User: The target is a CBM2 domain-containing protein from Micromonosporaceae. The site is mostly β-strand, with glycines and small polar side chains among valines and aromatic rings. How does a nanobody fit such a mixed surface?

Target sequence: MSHRSFAVAAGFAASLLMPVAPAAAAADEVCNIGYVTNGDTRSFTAGIVITNIGPSTLYGWTLKFSLPAGQTFINGWEADFKVDGQDVTGTSLQYNKDVQRGGSVTVGFNAHGNATTPGPAEFRVNNYVCTTG

Starting nanobody: QWQLVESGGGLVQAGGSLRLSCTASGFTVGDYAVGWYRQTAGNEREWVAWIGRGGDAYYADSVKGRFTISRDNAKNTVYLQMNSLKPEDTAVYYCAALIPIPGSNEPYFYWGQGTPVTVSS

Predicted structure:
């Protein structure tokens, strides 16, 4: 990140030069996540749409998220899922690993726990934090 | 118009077998994950089985070894073969598909109308 501040020397000019704001550190806009659940207070199915909103094709993807307390992963599809406590990692399969710009993949999973609990606070794809909504 | 239509439910004796069918129209069943749910009176629908686009199958613990989910792409149909049926398998069985909706970033659960199964002792 670079920015330039420029001050006009005092004297005959009354102009104030505002510094050029530094380029904000951009959030990585590589992925967007849609998340929906269907179930009750004891168990549910979740659907996840991963959308490539970045500048280039994804060649293989790894989805990561943590389930909120009180939820427990059971199994899921359209990714190879591995679970460590509340942390869930889903790795692309041969037939869905390449995702073009603007393209998407849908995965799903079943879990124990209350469907009405707010979903994971953060999703990552290839270690980029995804936008949601 | 997209639809899922279940059939094959009915009355069966405990220990018996039944095959449910879920036929899709308006979309190709092999392009999505498709699953079966069941609902008993006074309860929410519970997950029973799913089949992924690649053909991998996933089962609830209560039905593993007794139920088999499969897909026939030529008939645009997903099946649930239910063997060694027990009275606790009595429920209305629903087919579901998890599919993206154009213009939306959230997937949609498409449901059939359900087919009742009664297992008598």
């Amino acid at each position: 990140m670079s920015h330039r501040s420029f001050a006009v020397a005092a004297g005959f000019a009354a102009s104030l030069l505002m510094p050029v704001a530094p380029a904000a550190a951009a959030a990585d806009e590589v992925c967007n996540i849609g998340y929906v659940t269907n179930g009750d207070t004891r168990s549910f199915t979740a659907g996840i749409v991963i959308t490539n909103i970045g500048p280039s094709t994804l060649y293989g993807w790894t989805l990561k998220f943590s389930l909120p307390a009180g939820q427990t992963f059971i199994n899921g599809w359209e990714a190879d899922f591995k679970v460590d406590g509340q942390d869930v990692t889903g790795t692309s399969l041969q037939y869905n690993k390449d995702v073009q710009r603007g393209g998407s993949v849908t995965v799903g999973f079943n879990a124990h726990g209350n469907a009405t609990t707010p979903g994971p606070a953060e999703f990552r794809v290839n270690n980029y934090v995804c936008t949601t909504g | 118009q997209w639809q899922l239509v279940e059939s094959g439910g009915g009355l069966v004796q405990a220990g018996g077998s039944l095959r449910l069918s879920c036929t899709a129209s308006g979309f190709t069943v092999g392009d999505y994950a498709v699953g079966w749910y069941r609902q008993t009176a006074g309860n929410e629908r519970e997950w029973v089985a799913w089949i992924g686009r690649g053909g991998d199958a996933y089962y609830a613990d209560s039905v593993k070894g007794r139920f088999t989910i499969s897909r026939d792409n030529a008939k645009n149909t997903v099946y649930l073969q239910m063997n060694s049926l027990k009275p606790e398998d009595t429920a209305v069985y629903y087919c579901a598909a998890l599919i993206p909706i154009p213009g939306s970033n959230e997937p949609y659960f498409y449901w059939g109308q359900g087919t009742p199964v009664t297992v008598s002792s």

Advisor: It has to cover nonpolar patches without burying polar groups that lack a partner. All structures and binding effects here are computed, not measured. Numbering is sequential along each chain and follows no antibody scheme.

User: The first trial is G54A in CDR2, where Gly54 only grazes the target's Tyr95. What happens?

Advisor: The mutation is predicted to strengthen binding, and it enters the working design. Ala54 also just grazes Tyr95, while the binder's Glu106 gains contact with target Val36. The local contacts do not explain the gain, though alanine may stiffen the loop.

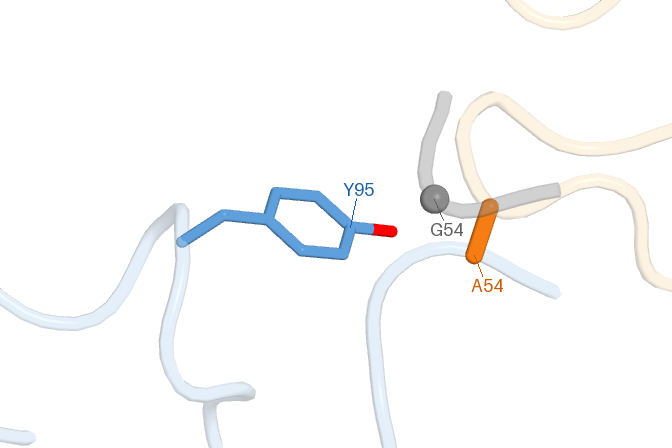
G54A beside target Tyr95, with the old side chain gray, the new one orange and target residues blue. Each close-up shows one of several predicted models, with close polar atoms joined by dashes; a bond that most other predictions lack is treated as absent in the text.

User: Tyr58 in CDR2 lies against target Asn75, Gly76 and Trp77 and hydrogen-bonds to the Gly76 backbone. What does Y58K do?

Advisor: The predicted effect is strongly negative, so Tyr58 stays. Lys58 merely brushes Gly76, the binder's Trp50 loses its hold on target Thr45, and acidic groups on the two proteins sit close together. A flexible, charged chain probably cannot replace a broad ring here.

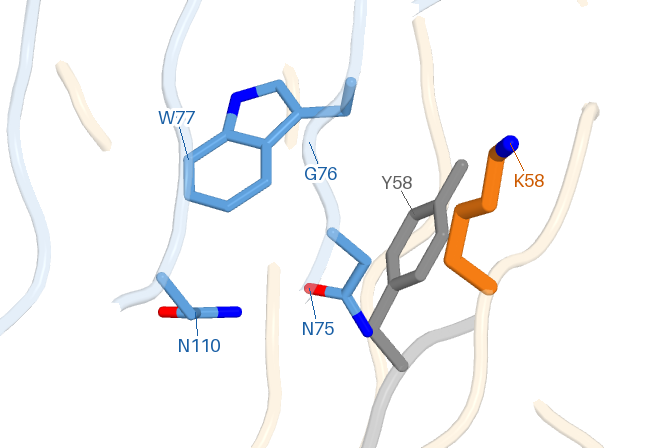
Y58K with target Asn75, Gly76, Trp77 and Asn110.

User: And Y58H, which puts a different ring on that patch?

Advisor: It underperforms the working design in silico. His58 keeps Asn75 and Trp77 but loses both the packing and the hydrogen bond at Gly76. The smaller, more polar ring seems to cover the strand less well.

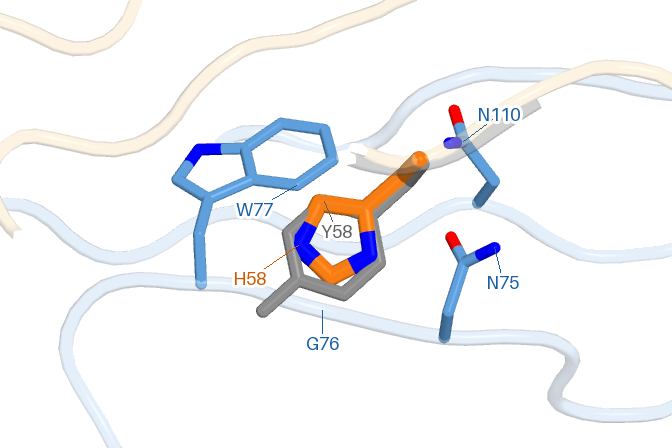
Y58H beside target Asn75, Gly76, Trp77 and Asn110.

User: In CDR3, Phe109 rests on target Val36, Thr37, Asn38 and Thr45. How does F109Y fare?

Advisor: It is predicted to be very damaging and is dropped. The variant has no reliable modelled placement, so its contacts cannot be read. One possibility is that the added hydroxyl finds neither room nor a partner.

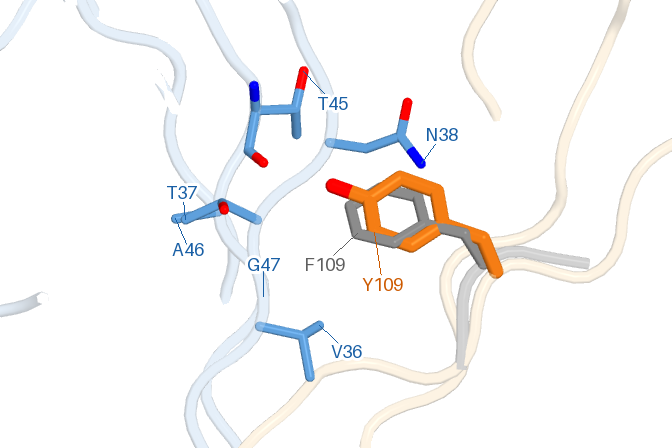
F109Y laid onto the working design's pose, with target Val36, Thr37, Asn38 and Thr45.

User: What about D56T? Asp56 in CDR2 makes only glancing contact with target Trp77.

Advisor: This is predicted to weaken binding, so Asp56 remains. Thr56 has no lasting contact with the target. So small a difference explains little, though a β-branched residue might suit the loop less well.

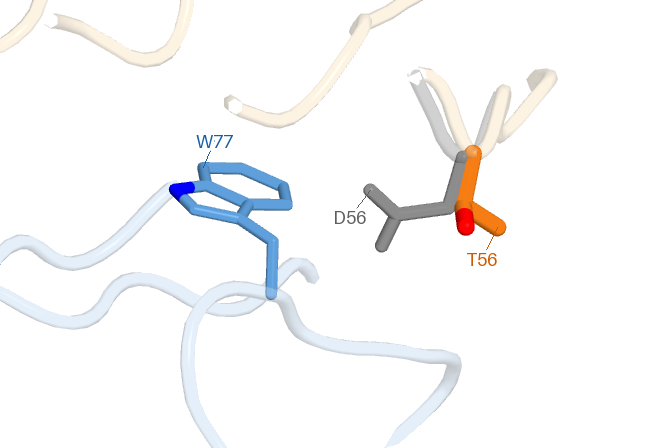
D56T near target Trp77.

User: Tyr108 in CDR3 has no stable contact with the target. What comes of Y108A?

Advisor: The variant outperforms the working design in silico and replaces it. Ala108 makes no stable contact either, but its neighbours shift. Binder Pro100 meets target Val49, binder Asn105 trades a hydrogen bond to target Gly133 for one to Thr51, and binder Glu106 leaves target Val36. Removing the ring may let CDR3 settle differently.

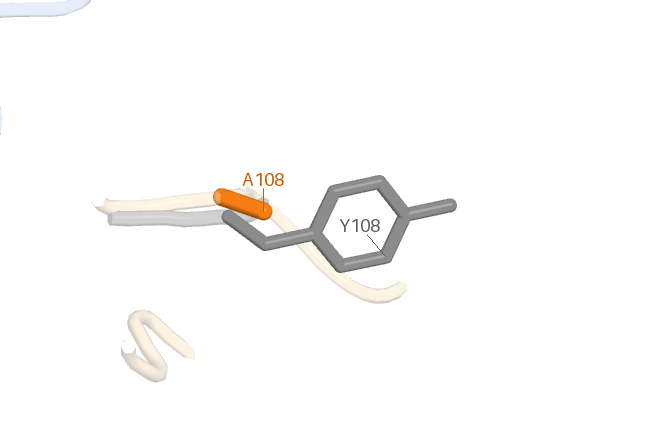
Y108A, with no target residue close enough to draw.

User: F109S puts a small polar group where the phenyl ring meets target Val36, Thr37, Asn38 and Thr45. What is the result?

Advisor: Binding is predicted to weaken greatly, and Phe109 is kept. As with tyrosine, no dependable arrangement of the complex emerges. Together, the two suggest that this spot needs nonpolar bulk without a polar tip.

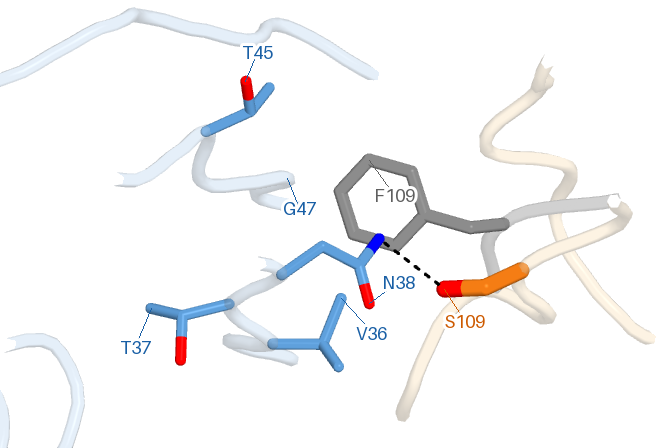
F109S with target Val36, Thr37, Asn38, Thr45 and Gly47.

User: Pro107 in CDR3 spans two target strands, Gly34 to Val36 and Gly47 to Val49. How does P107L compare?

Advisor: It is predicted to be tolerated, with no clear gain, so Pro107 stays. Leu107 keeps Val36 and the second strand but gives up Gly34 and Tyr35. Elsewhere, some CDR3 contacts lapse while binder Tyr37 gains a hydrogen bond to the backbone of target Asn38. The changes may roughly cancel.

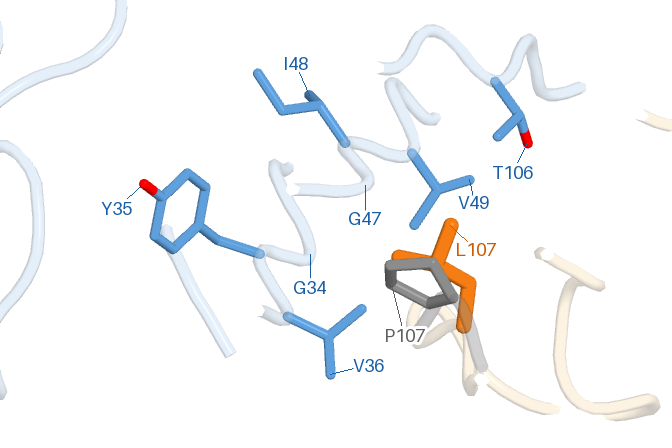
P107L over target Gly34 to Val36 and Gly47 to Val49.

User: In the working design, Ala54 now sits against target Tyr95. What does A54V change?

Advisor: The predicted effect is neutral, and alanine is retained. Val54 leans on the same ring, so the extra carbons apparently add little.

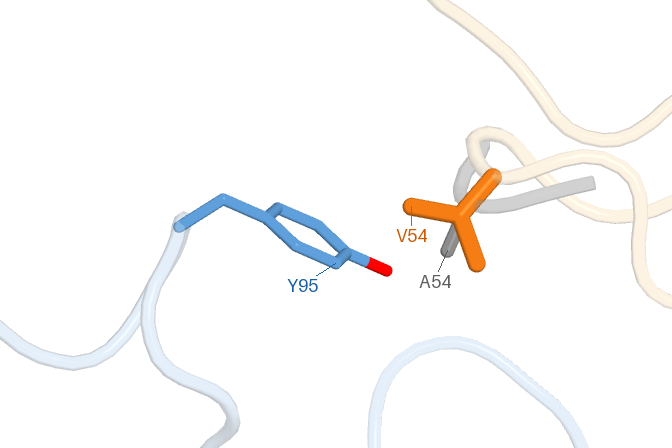
A54V beside target Tyr95.

User: Its neighbour Arg53 contacts target Glu78 and Tyr95, and its backbone hydrogen-bonds to Glu78. What about R53H?

Advisor: Histidine underperforms in silico and is not adopted. The backbone bond and the Tyr95 contact survive, but packing against Glu78 goes, and binder Ala54 slips off Tyr95. Arginine's reach, and perhaps its charge near an acid, probably fit better.

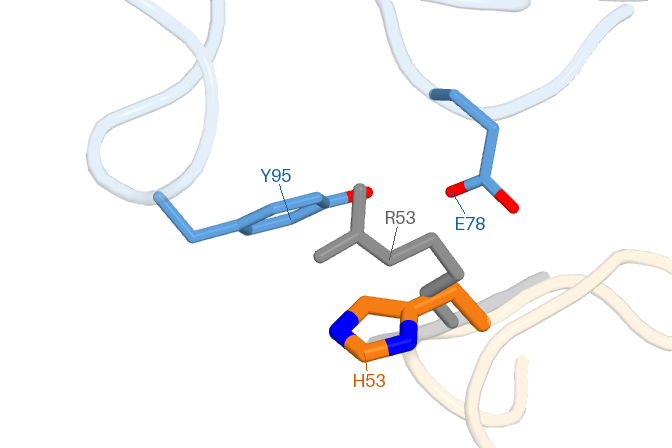
R53H with target Glu78 and Tyr95.

User: P107F places an aromatic ring where proline bridges the strands carrying target Val36 and Val49. How does it do?

Advisor: It is predicted to weaken binding sharply, so proline remains. Phe107 touches what leucine did, plus target Thr106, while binder Ala54, Pro100 and Asn105 each lose an interaction. Leucine shares the latter two losses without a penalty, so the likelier cause is a ring too bulky for close seating.

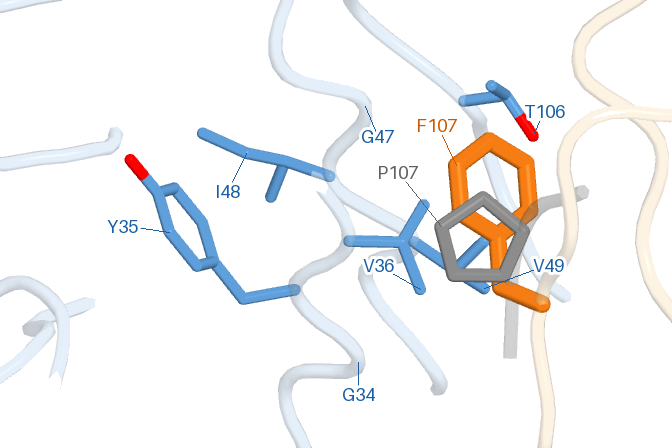
P107F among target Val36, Gly47, Val49 and Thr106.

User: Ala33 in CDR1 sits against target Trp77. What follows from A33N?

Advisor: A large negative effect is predicted, and Ala33 is kept. Asn33 touches Trp77 and Glu78, and binder Arg53 even gains a salt bridge to Glu78. However, binder Tyr58 loses its packing on target Gly76, and CDR3 contacts loosen. A larger polar group beside the tryptophan may be costly to bury and may displace its neighbours.

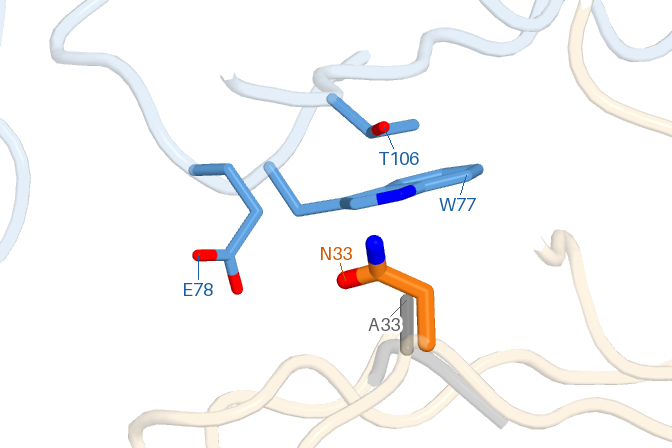
A33N with target Trp77, Glu78 and Thr106.

User: Y58N puts an amide in place of the ring on target Asn75, Gly76 and Trp77. What is predicted?

Advisor: It underperforms by a wide margin in silico, leaving the working design unchanged. Asn58 reaches only Asn75, and new framework contacts do not appear to compensate. As with lysine and histidine, lost coverage of the strand is the likely cost.

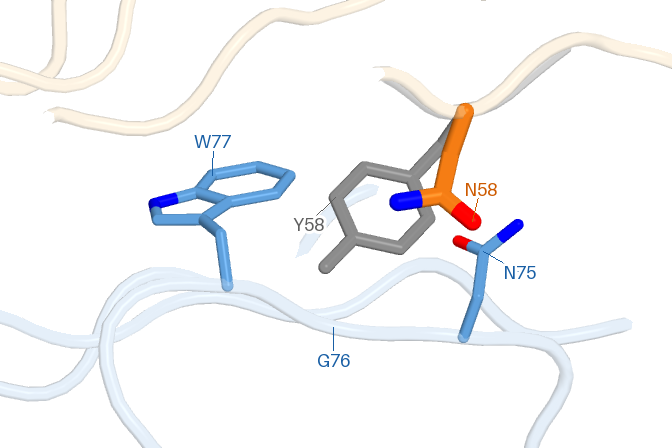
Y58N beside target Asn75, Gly76 and Trp77.

User: Pro100 in CDR3 touches target Val49. What does P100R do?

Advisor: The mutation is predicted to be advantageous and joins the working design. Arg100 still lies against Val49 and adds a hydrogen bond to target Ser104, while binder Leu98 gains contact with target Trp77. Arginine's aliphatic stem plausibly preserves the packing while the residue reaches a polar partner.

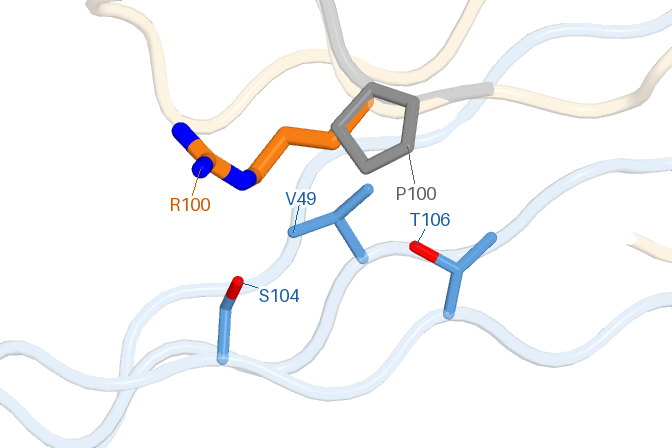
P100R with target Val49, Ser104 and Thr106.

User: Gly52 in CDR2 lightly brushes target Trp77 and Glu78. How about G52R?

Advisor: It is predicted to be severely damaging, so glycine stays. Arg52 presses against both residues, but binder Leu98 loses Trp77. The long side chain probably crowds the tryptophan, or the loop may need glycine's backbone freedom.

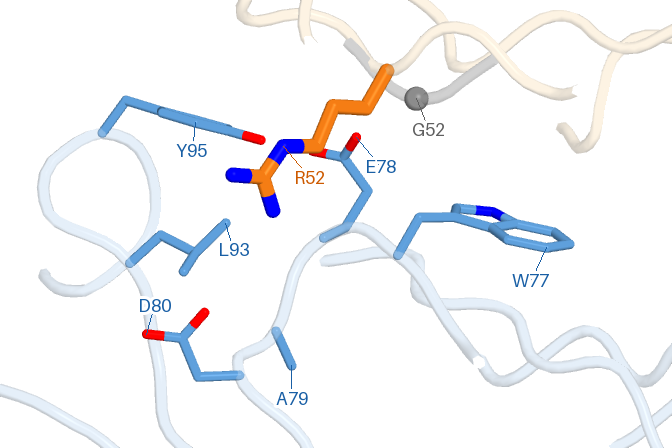
G52R among target Trp77, Glu78, Asp80 and Tyr95.

User: Y58F removes the hydroxyl from the tyrosine that covers target Asn75 to Trp77 and bonds to the Gly76 backbone. What happens?

Advisor: Predicted binding is essentially unchanged, and Tyr58 is retained. Phe58 loses the hydrogen bond but covers all three residues. Set beside lysine, histidine and asparagine, this suggests that the six-membered ring matters more than the bond.

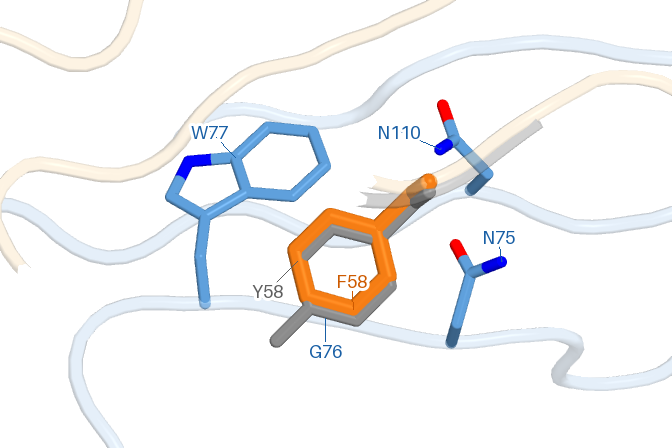
Y58F with target Asn75, Gly76, Trp77 and Asn110.

User: Which design ranks highest overall?

Advisor: The one carrying G54A, Y108A and P100R. It far outperforms the starting nanobody in silico, and its interface is predicted with confidence.

Final sequence: QWQLVESGGGLVQAGGSLRLSCTASGFTVGDYAVGWYRQTAGNEREWVAWIGRAGDAYYADSVKGRFTISRDNAKNTVYLQMNSLKPEDTAVYYCAALIRIPGSNEPAFYWGQGTPVTVSS

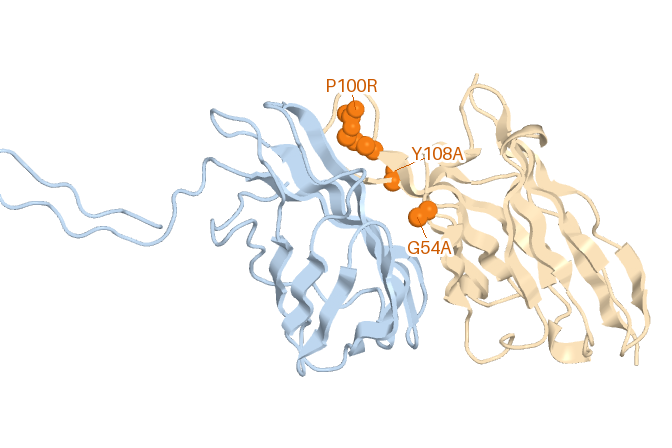
The final complex, with the target pale blue, the binder pale orange and the side chains changed by G54A, Y108A and P100R as orange spheres.

User: What does this target want from a binder?

Advisor: The predictions favor close packing on two patches. Around target Trp77, they favor a small Ala33 and Gly52 in the binder, with Trp50 and Leu98 against the target's ring and tyrosine or phenylalanine at 58 covering Asn75 to Trp77. Next to this, binder Arg53 meets target Glu78 and Tyr95, and alanine or valine serves at 54.

On the strands bearing target Val36, Thr45 and Val49, they favor phenylalanine at binder position 109 and proline or leucine at 107. Arginine at 100 reaches target Ser104, and alanine is preferred to tyrosine at 108, apparently through an indirect effect.

The changes to avoid are the larger side chains tried at 33 and 52, phenylalanine at 107, and polar replacements for the rings at 58 and 109, including even an added hydroxyl at 109. Histidine at 53 and threonine at 56 carry smaller predicted costs. Around Trp77 especially, the predictions favor a side chain that fits over one that simply touches more of the target.